User: The target is YncA, an N-acyltransferase from Legionella, and the binder is a nanobody. Where do they meet?

Target: MLDFKLREATLQDWPQILSIYNYYIVNTVFNFELQTYCLSSRAAWFENFQEGSPYQLLIIVDKQNTVIGYAATTPFNPVTGYHTSFNVSVYCHPEFIGLGLGTHLLNELIERNTYSSMAHRLYAGITIPNDSSMNLFQKFNFVKVAHFTDVGYKFDRYWDVVWFERCI

Starting nanobody: QLQLVESGGGLVQAGGSLRLSCTASGRADLMGWFRQGPGKEREFVARIDVDDGNTYYADSVKGRFTISRDNAKNTLYLQMNSLKSEDTAVYYCAALNSLKGTRLWFSLSWGKGTRVTVSS

The predicted pose of the binder on its target:
């Protein structure tokens, strides 16, 4: 029997969250990072989730606190006038892809952001093709609002990114 | 704990078809198929979300496999057409269920698997 819990991340969870992100840096175009991080070089990103922050970092863990997926809200853009627009990211541990963990993470993230009322708009950039991610965000009432051609360069080729938007 | 029993595996020639079944002891929020080929890690094949009926497929099986569910019988199906040697694997049924009526706690159940061998 494998039981899982969805909760906010703590400092002890950061290494495993980073390990998941680094897997996707190396193996996919789901982000356009070109080099992996260590905890110190990723520190600015983790600072988004300090006490009192409007941003959230949610994880699903097993009984041994193995992180099997995470979702986050972060600033859409650091320019101050964008402070009511949040970026959303969802990543699944590669061994647990296909179990609908993204659905659970995104549902809870949206519920908490609806309750807190700190965000006005949510955004997700999705490198295409990626039907799985597009279907996930569409299920939660995100709507495609932009298509950027050849905007990313990784693995010696150019990639398109589509942007999804949700009112909140 | 949800019990899952797969059936329908067997030997089939390339290009052929096979239908797998998985009977669950109760309702689940999500049911899906995974497979593990010789010397490979277990990988996702197809999933159906019980609440809205949305289906999802791995790229390697899109257009060839169809997942469906009989809600009255708590039975999940995988219709596999145009089978290739690469489809040879043990196929596992999986179900994810919320615990205690909350979206914060889940249980993952696996079947014991059914073997599919695709011969050339």
């Amino acid at each position: 029997m494998l039981d899982f819990k969805l909760r906010e991340a703590t400092l002890q969870d950061w290494p495993q969250i980073l390990s998941i992100y680094n897997y996707y840096i190396v193996n996919t175009v789901f982000n356009f990072e070109l080099q992996t991080y260590c905890l110190s070089s990723r520190a600015a990103w983790f600072e988004n989730f300090q006490e009192g922050s409007p941003y959230q970092l949610l994880i699903i863990v097993d009984k041994q606190n193995t992180v099997i997926g995470y979702a986050a809200t972060t600033p859409f853009n650091p320019v101050t006038g964008y402070h009511t627009s949040f970026n959303v990211s969802v990543y699944c541990h590669p061994e647990f892809i296909g179990l609908g963990l993204g659905t659970h993470l995104l549902n809870e993230l949206i519920e908490r952001n609806t309750y807190s009322s700190m965000a006005h708009r949510l955004y997700a950039g999705i490198t295409i093709p990626n039907d799985s991610s597009m279907n996930l965000f569409q299920k939660f009432n995100f709507v495609k609002v932009a298509h950027f051609t050849d905007v990313g360069y990784k693995f010696d080729r150019y990639w398109d990114v589509v942007w999804f938007e949700r009112c909140i | 704990q949800l019990q899952l029993v797969e059936s329908g595996g067997g030997l089939v020639q390339a290009g052929g078809s096979l239908r797998l079944s998985c009977t669950a002891s109760g309702r689940a929020d999500l049911m899906g198929w995974f497979r593990q080929g010789p010397g490979k890690e277990r990988e996702f094949v197809a999933r159906i979300d019980v609440d809205d009926g949305n289906t999802y497929y791995a790229d390697s099986v899109k257009g060839r496999f169809t997942i469906s569910r009989d809600n009255a019988k708590n039975t999940l199906y995988l219709q596999m057409n145009s089978l290739k040697s690469e489809d040879t694997a043990v196929y596992y049924c999986a179900a994810l269920n919320s615990l205690k009526g909350t979206r914060l706690w889940f249980s993952l159940s696996w079947g014991k698997g059914t073997r599919v061998t695709v011969s050339s």

Reply: The site comprises the target's N-terminal strand, a loop around Leu99 and neighboring helices. Binder Leu104, Phe106 and Leu108 pair backbones with target Leu6, Phe4 and Leu2. Binder Asp49 and Asp52 form salt bridges with target Lys139, as does binder Arg103 with target Glu108. Numbering is sequential along each chain. All structures and binding changes here are computational predictions, not observations.

User: Call the best design so far the parent. What if the nanobody gets aspartate 52 to glutamate, tyrosine 56 to serine and leucine 104 to tyrosine?

Reply: This is predicted to diminish binding greatly. Binder position 52 loses its salt bridge to target Lys139, and position 56 its packing against target Asn135. Binder Tyr104 adds a hydrogen bond to target Glu108, apparently insufficient compensation.

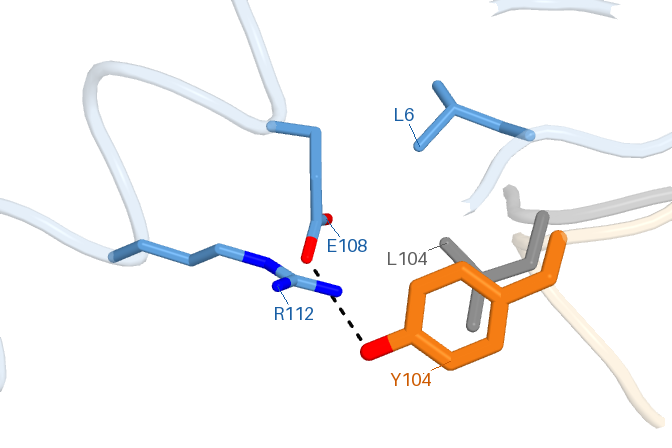
Leucine 104 to tyrosine, with the old side chain gray, the new orange, and target Leu6, Glu108 and Arg112 blue. Throughout, dashed lines are the polar contacts of just the one model drawn; the text goes by what most predictions agree on, which may be fewer bonds.

User: And tyrosine 56 to valine, phenylalanine 106 to leucine and leucine 108 to phenylalanine?

Reply: The design is computed to be highly unfavorable, with no reliable placement. In the parent, positions 106 and 108 both rest against target Phe4, so reshaping them together may spoil the fit.

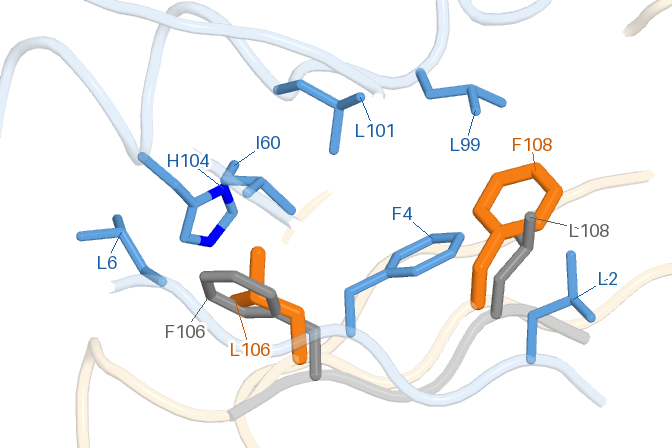
Phenylalanine 106 to leucine and leucine 108 to phenylalanine, near target Leu2, Phe4 and Leu6.

User: What about leucine 99 to isoleucine, leucine 104 to threonine and phenylalanine 106 to valine?

Reply: These mutations are predicted to be severely damaging, leaving the pose uncertain. The shorter side chains might lose the parent's packing against target Phe4 and Leu6.

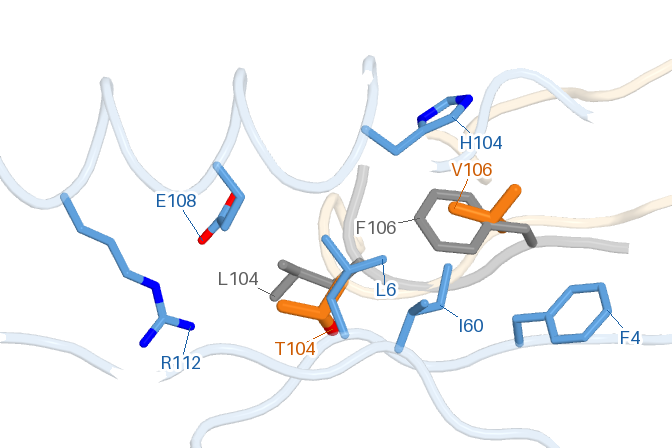
Phenylalanine 106 to valine and leucine 104 to threonine, beside target Phe4, Leu6 and Glu108.

User: Leucine 30 to phenylalanine?

Reply: It is predicted to boost binding, and this design becomes the parent. Leucine contacts target Leu99, whereas phenylalanine lies against target Gly100, Thr103 and His104. The broad ring plausibly covers this junction of loop and helix better. Binder Asp51 also gains a salt bridge to target Lys139.

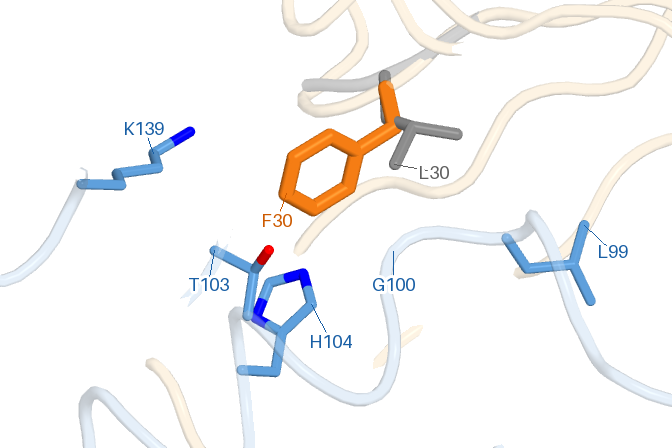
Leucine 30 to phenylalanine, with target Leu99, Gly100, Thr103 and His104.

User: How does aspartate 52 to tryptophan fare?

Reply: The mutation is predicted to destabilize the complex. Tryptophan packs against target Thr103, Lys139 and Phe140, but binder positions 51 and 52 lose their salt bridges, and binder Arg47 ends up near the similarly positive lysine. Charge pairing seems to matter more here than bulk.

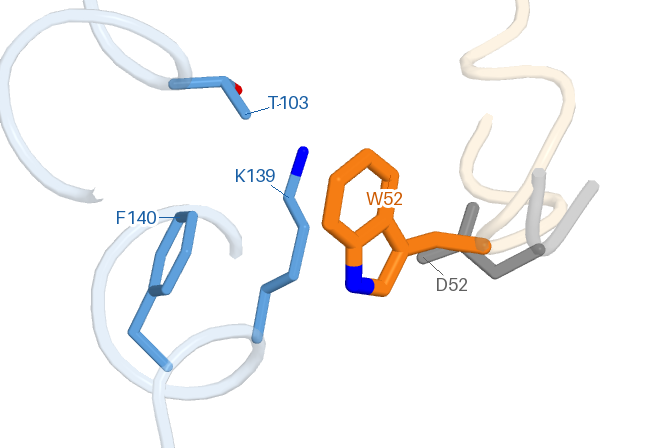
Aspartate 52 to tryptophan, beside target Thr103, Lys139 and Phe140.

User: And leucine 104 to tyrosine alone?

Reply: That is predicted to be tolerated, with essentially no change, so the parent stays. Tyrosine keeps the backbone bond to target Leu6 but trades packing there for a hydrogen bond to target Glu108, while binder Phe106 loses target Ile60. Gains and losses may cancel.

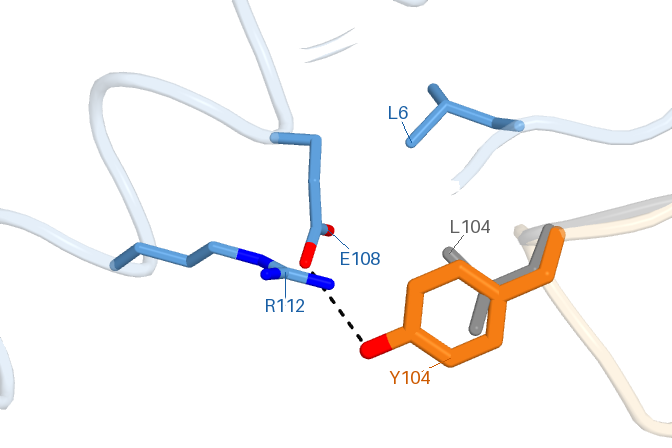
Leucine 104 to tyrosine, near target Leu6, Glu108 and Arg112.

User: Leucine 96 to lysine, leucine 104 to glutamate and serine 109 to arginine?

Reply: Together they are computed to be strongly unfavorable, and no dependable pose emerges. In the parent, Leu96 grazes target Leu99 and Leu101, and Ser109 grazes target Met1. Charges may suit those nonpolar neighbors poorly, and binder Glu104 could repel target Glu108.

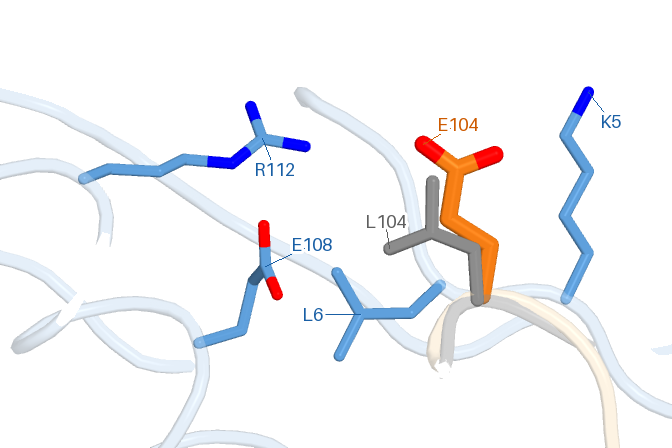
Leucine 104 to glutamate, with target Lys5, Leu6, Glu108 and Arg112.

User: What does leucine 96 to histidine do?

Reply: It is predicted to diminish binding. Light contacts with target Leu99, Leu101 and His104 give way to packing against His104 alone. A polar ring may be a poor match beside those leucines.

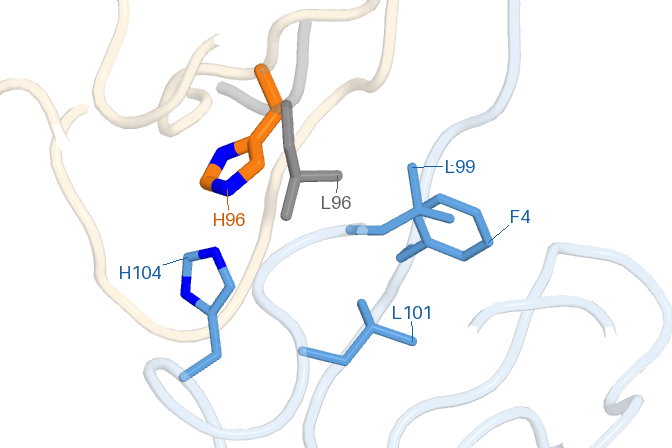
Leucine 96 to histidine, among target Phe4, Leu99, Leu101 and His104.

User: Aspartate 51 to glutamine, arginine 103 to leucine, leucine 104 to tyrosine and phenylalanine 106 to serine?

Reply: This design is predicted to be very damaging and cannot be placed reliably. It removes charges that pair with target Lys139 and Glu108, plus the ring against target Phe4. Any of these losses could contribute.

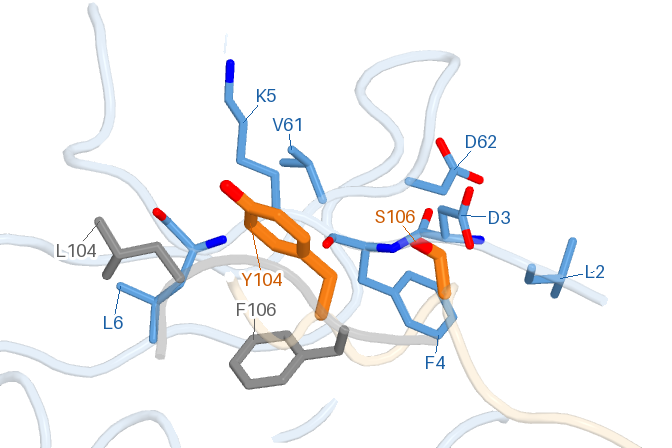
Leucine 104 to tyrosine and phenylalanine 106 to serine, overlaid on the parent's pose by target Phe4, Lys5 and Leu6.

User: How about aspartate 29 to asparagine, tryptophan 105 to arginine and phenylalanine 106 to leucine?

Reply: The set is computed to be about neutral, so the parent stands. Binder Arg105 lies against target Lys5, as tryptophan does. Binder Leu106 retains the backbone bond and packing with target Phe4 but misses Ile60. Binder position 29 loses a faint contact with target His104.

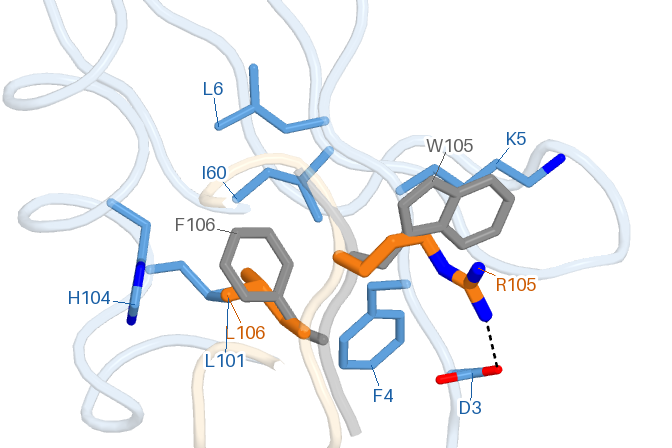
Phenylalanine 106 to leucine and tryptophan 105 to arginine, near target Phe4, Lys5 and Ile60.

User: And asparagine 54 to serine, with tryptophan 105 to arginine and phenylalanine 106 to leucine?

Reply: This combination is predicted to be advantageous, and all three mutations carry forward. Binder Arg105 again meets target Lys5, and binder Leu106 meets target Phe4 and His104. Neither residue at binder position 54 touches the target steadily, so the contacts leave the gain unexplained.

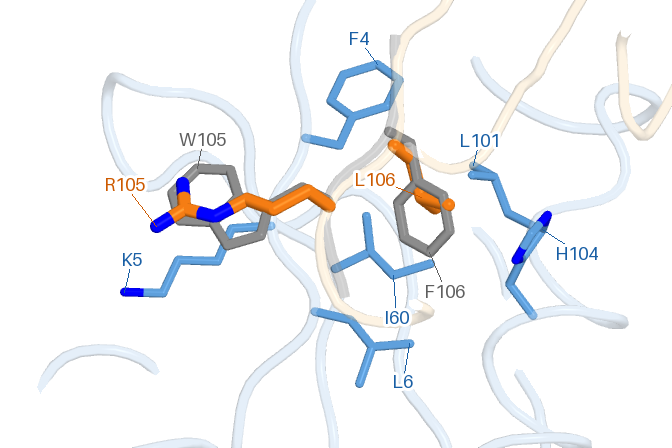
Phenylalanine 106 to leucine and tryptophan 105 to arginine, with target Phe4, Lys5 and His104.

User: Aspartate 51 to serine, arginine 103 to serine, leucine 104 to tyrosine and leucine 106 to phenylalanine?

Reply: These are predicted to destabilize the complex greatly. The serines forfeit salt bridges to target Lys139 and Glu108, and binder Trp110 loses target Leu99. That probably outweighs tyrosine's hydrogen bond to target Glu108 and phenylalanine's renewed contact with target Ile60.

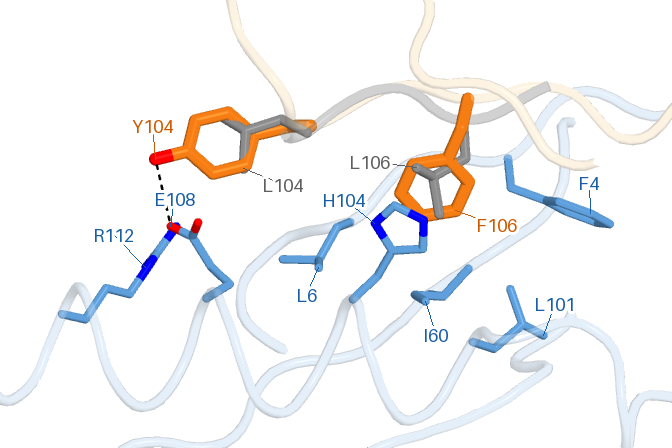
Leucine 106 to phenylalanine and leucine 104 to tyrosine, beside target Phe4, Ile60 and Glu108.

User: What of aspartate 49 to glutamate, leucine 99 to isoleucine and leucine 106 to phenylalanine?

Reply: They are predicted to diminish binding sharply. Glutamate keeps the salt bridge to target Lys139, isoleucine brushes target Asp3, and phenylalanine adds target Leu6 and Ile60. Binder Arg47 loses target Leu99, but the contacts hardly explain so large a drop.

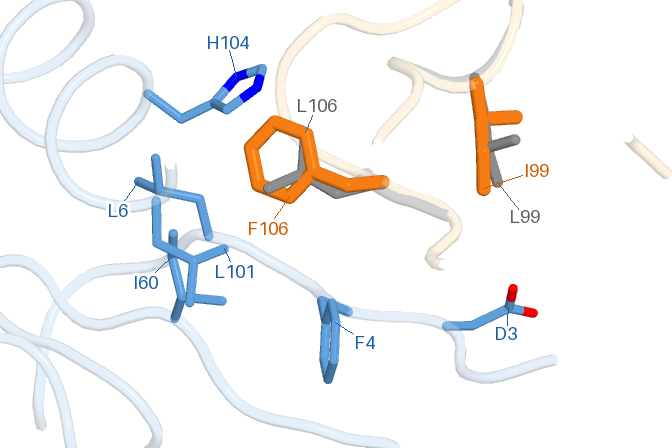
Leucine 106 to phenylalanine and leucine 99 to isoleucine, near target Asp3, Phe4 and Ile60.

User: Aspartate 29 to leucine, leucine 99 to valine, leucine 104 to tyrosine and serine 107 to tyrosine?

Reply: The design is computed to be favorable and becomes the parent. Binder Tyr104 hydrogen-bonds to target Glu108 while still packing against Leu6, and binder Tyr107 rests on target Met1, which serine only skims. Binder positions 29 and 99 still make little or no contact. Elsewhere, binder Arg47 shifts its hydrogen bond from target Gly98 to Thr103, and binder Arg103 gains a backbone hydrogen bond with target His104. Fuller coverage of the strand may help, though no single mutation can be credited.

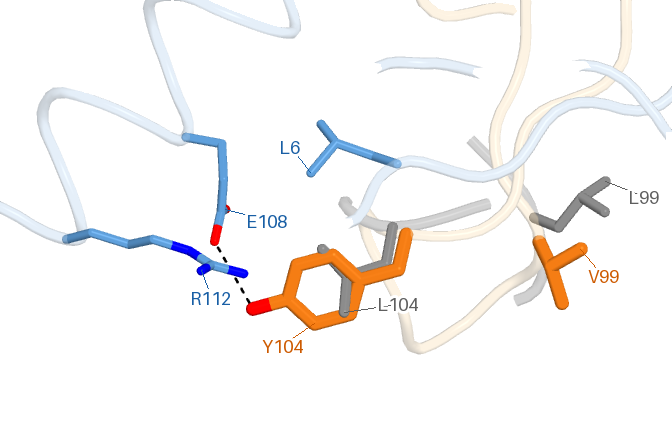
Leucine 104 to tyrosine and leucine 99 to valine, with target Leu6, Glu108 and Arg112.

User: Serine 54 to glutamine, tyrosine 56 to valine, arginine 103 to lysine and leucine 106 to histidine?

Reply: This is predicted to be highly damaging, with no trustworthy pose. Valine may not span target Ser132, Asn135 and Leu136 as tyrosine does, and histidine may be too polar beside target Phe4.

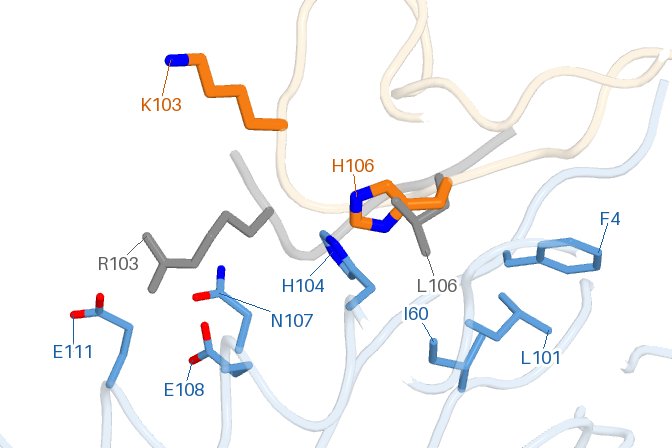
Leucine 106 to histidine and arginine 103 to lysine, overlaid on the parent's pose by target Phe4, His104 and Glu108.

User: Which design is best overall?

Reply: The current parent is predicted to be far more favorable than the start. Its new residues are Leu29, Phe30, Ser54, Val99, Tyr104, Arg105, Leu106 and Tyr107.

Final nanobody: QLQLVESGGGLVQAGGSLRLSCTASGRALFMGWFRQGPGKEREFVARIDVDDGSTYYADSVKGRFTISRDNAKNTLYLQMNSLKSEDTAVYYCAALNSVKGTRYRLYLSWGKGTRVTVSS

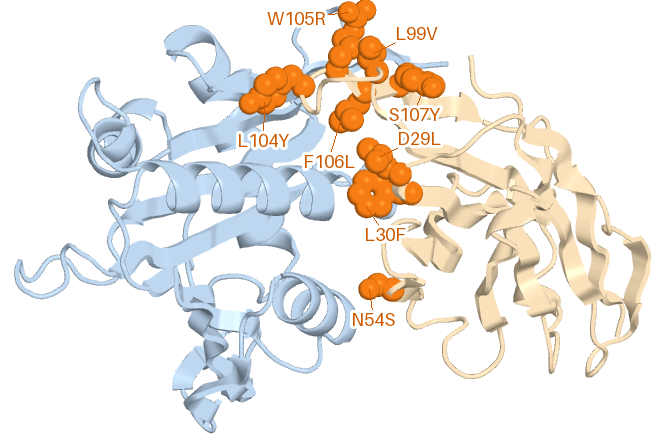
The whole final complex, target pale blue and binder pale orange, with side chains that differ from the start as orange spheres.

User: What does this target want from a binder?

Reply: The predictions favor backbone pairing with the target's N-terminal strand, supported by binder leucine or tyrosine at 104, leucine or phenylalanine at 106, and leucine at 108. They also favor aromatic rings at binder 30 and 56 against the helices, aspartates at binder 49, 51 and 52 around target Lys139, and binder Arg103 opposite target Glu108.

They disfavor trading binder Asp52 for tryptophan or Leu96 for histidine. Small or polar residues at binder 106, threonine or glutamate at 104, and replacing Tyr56 or Arg103 also look best avoided, though that evidence comes only from combined mutations.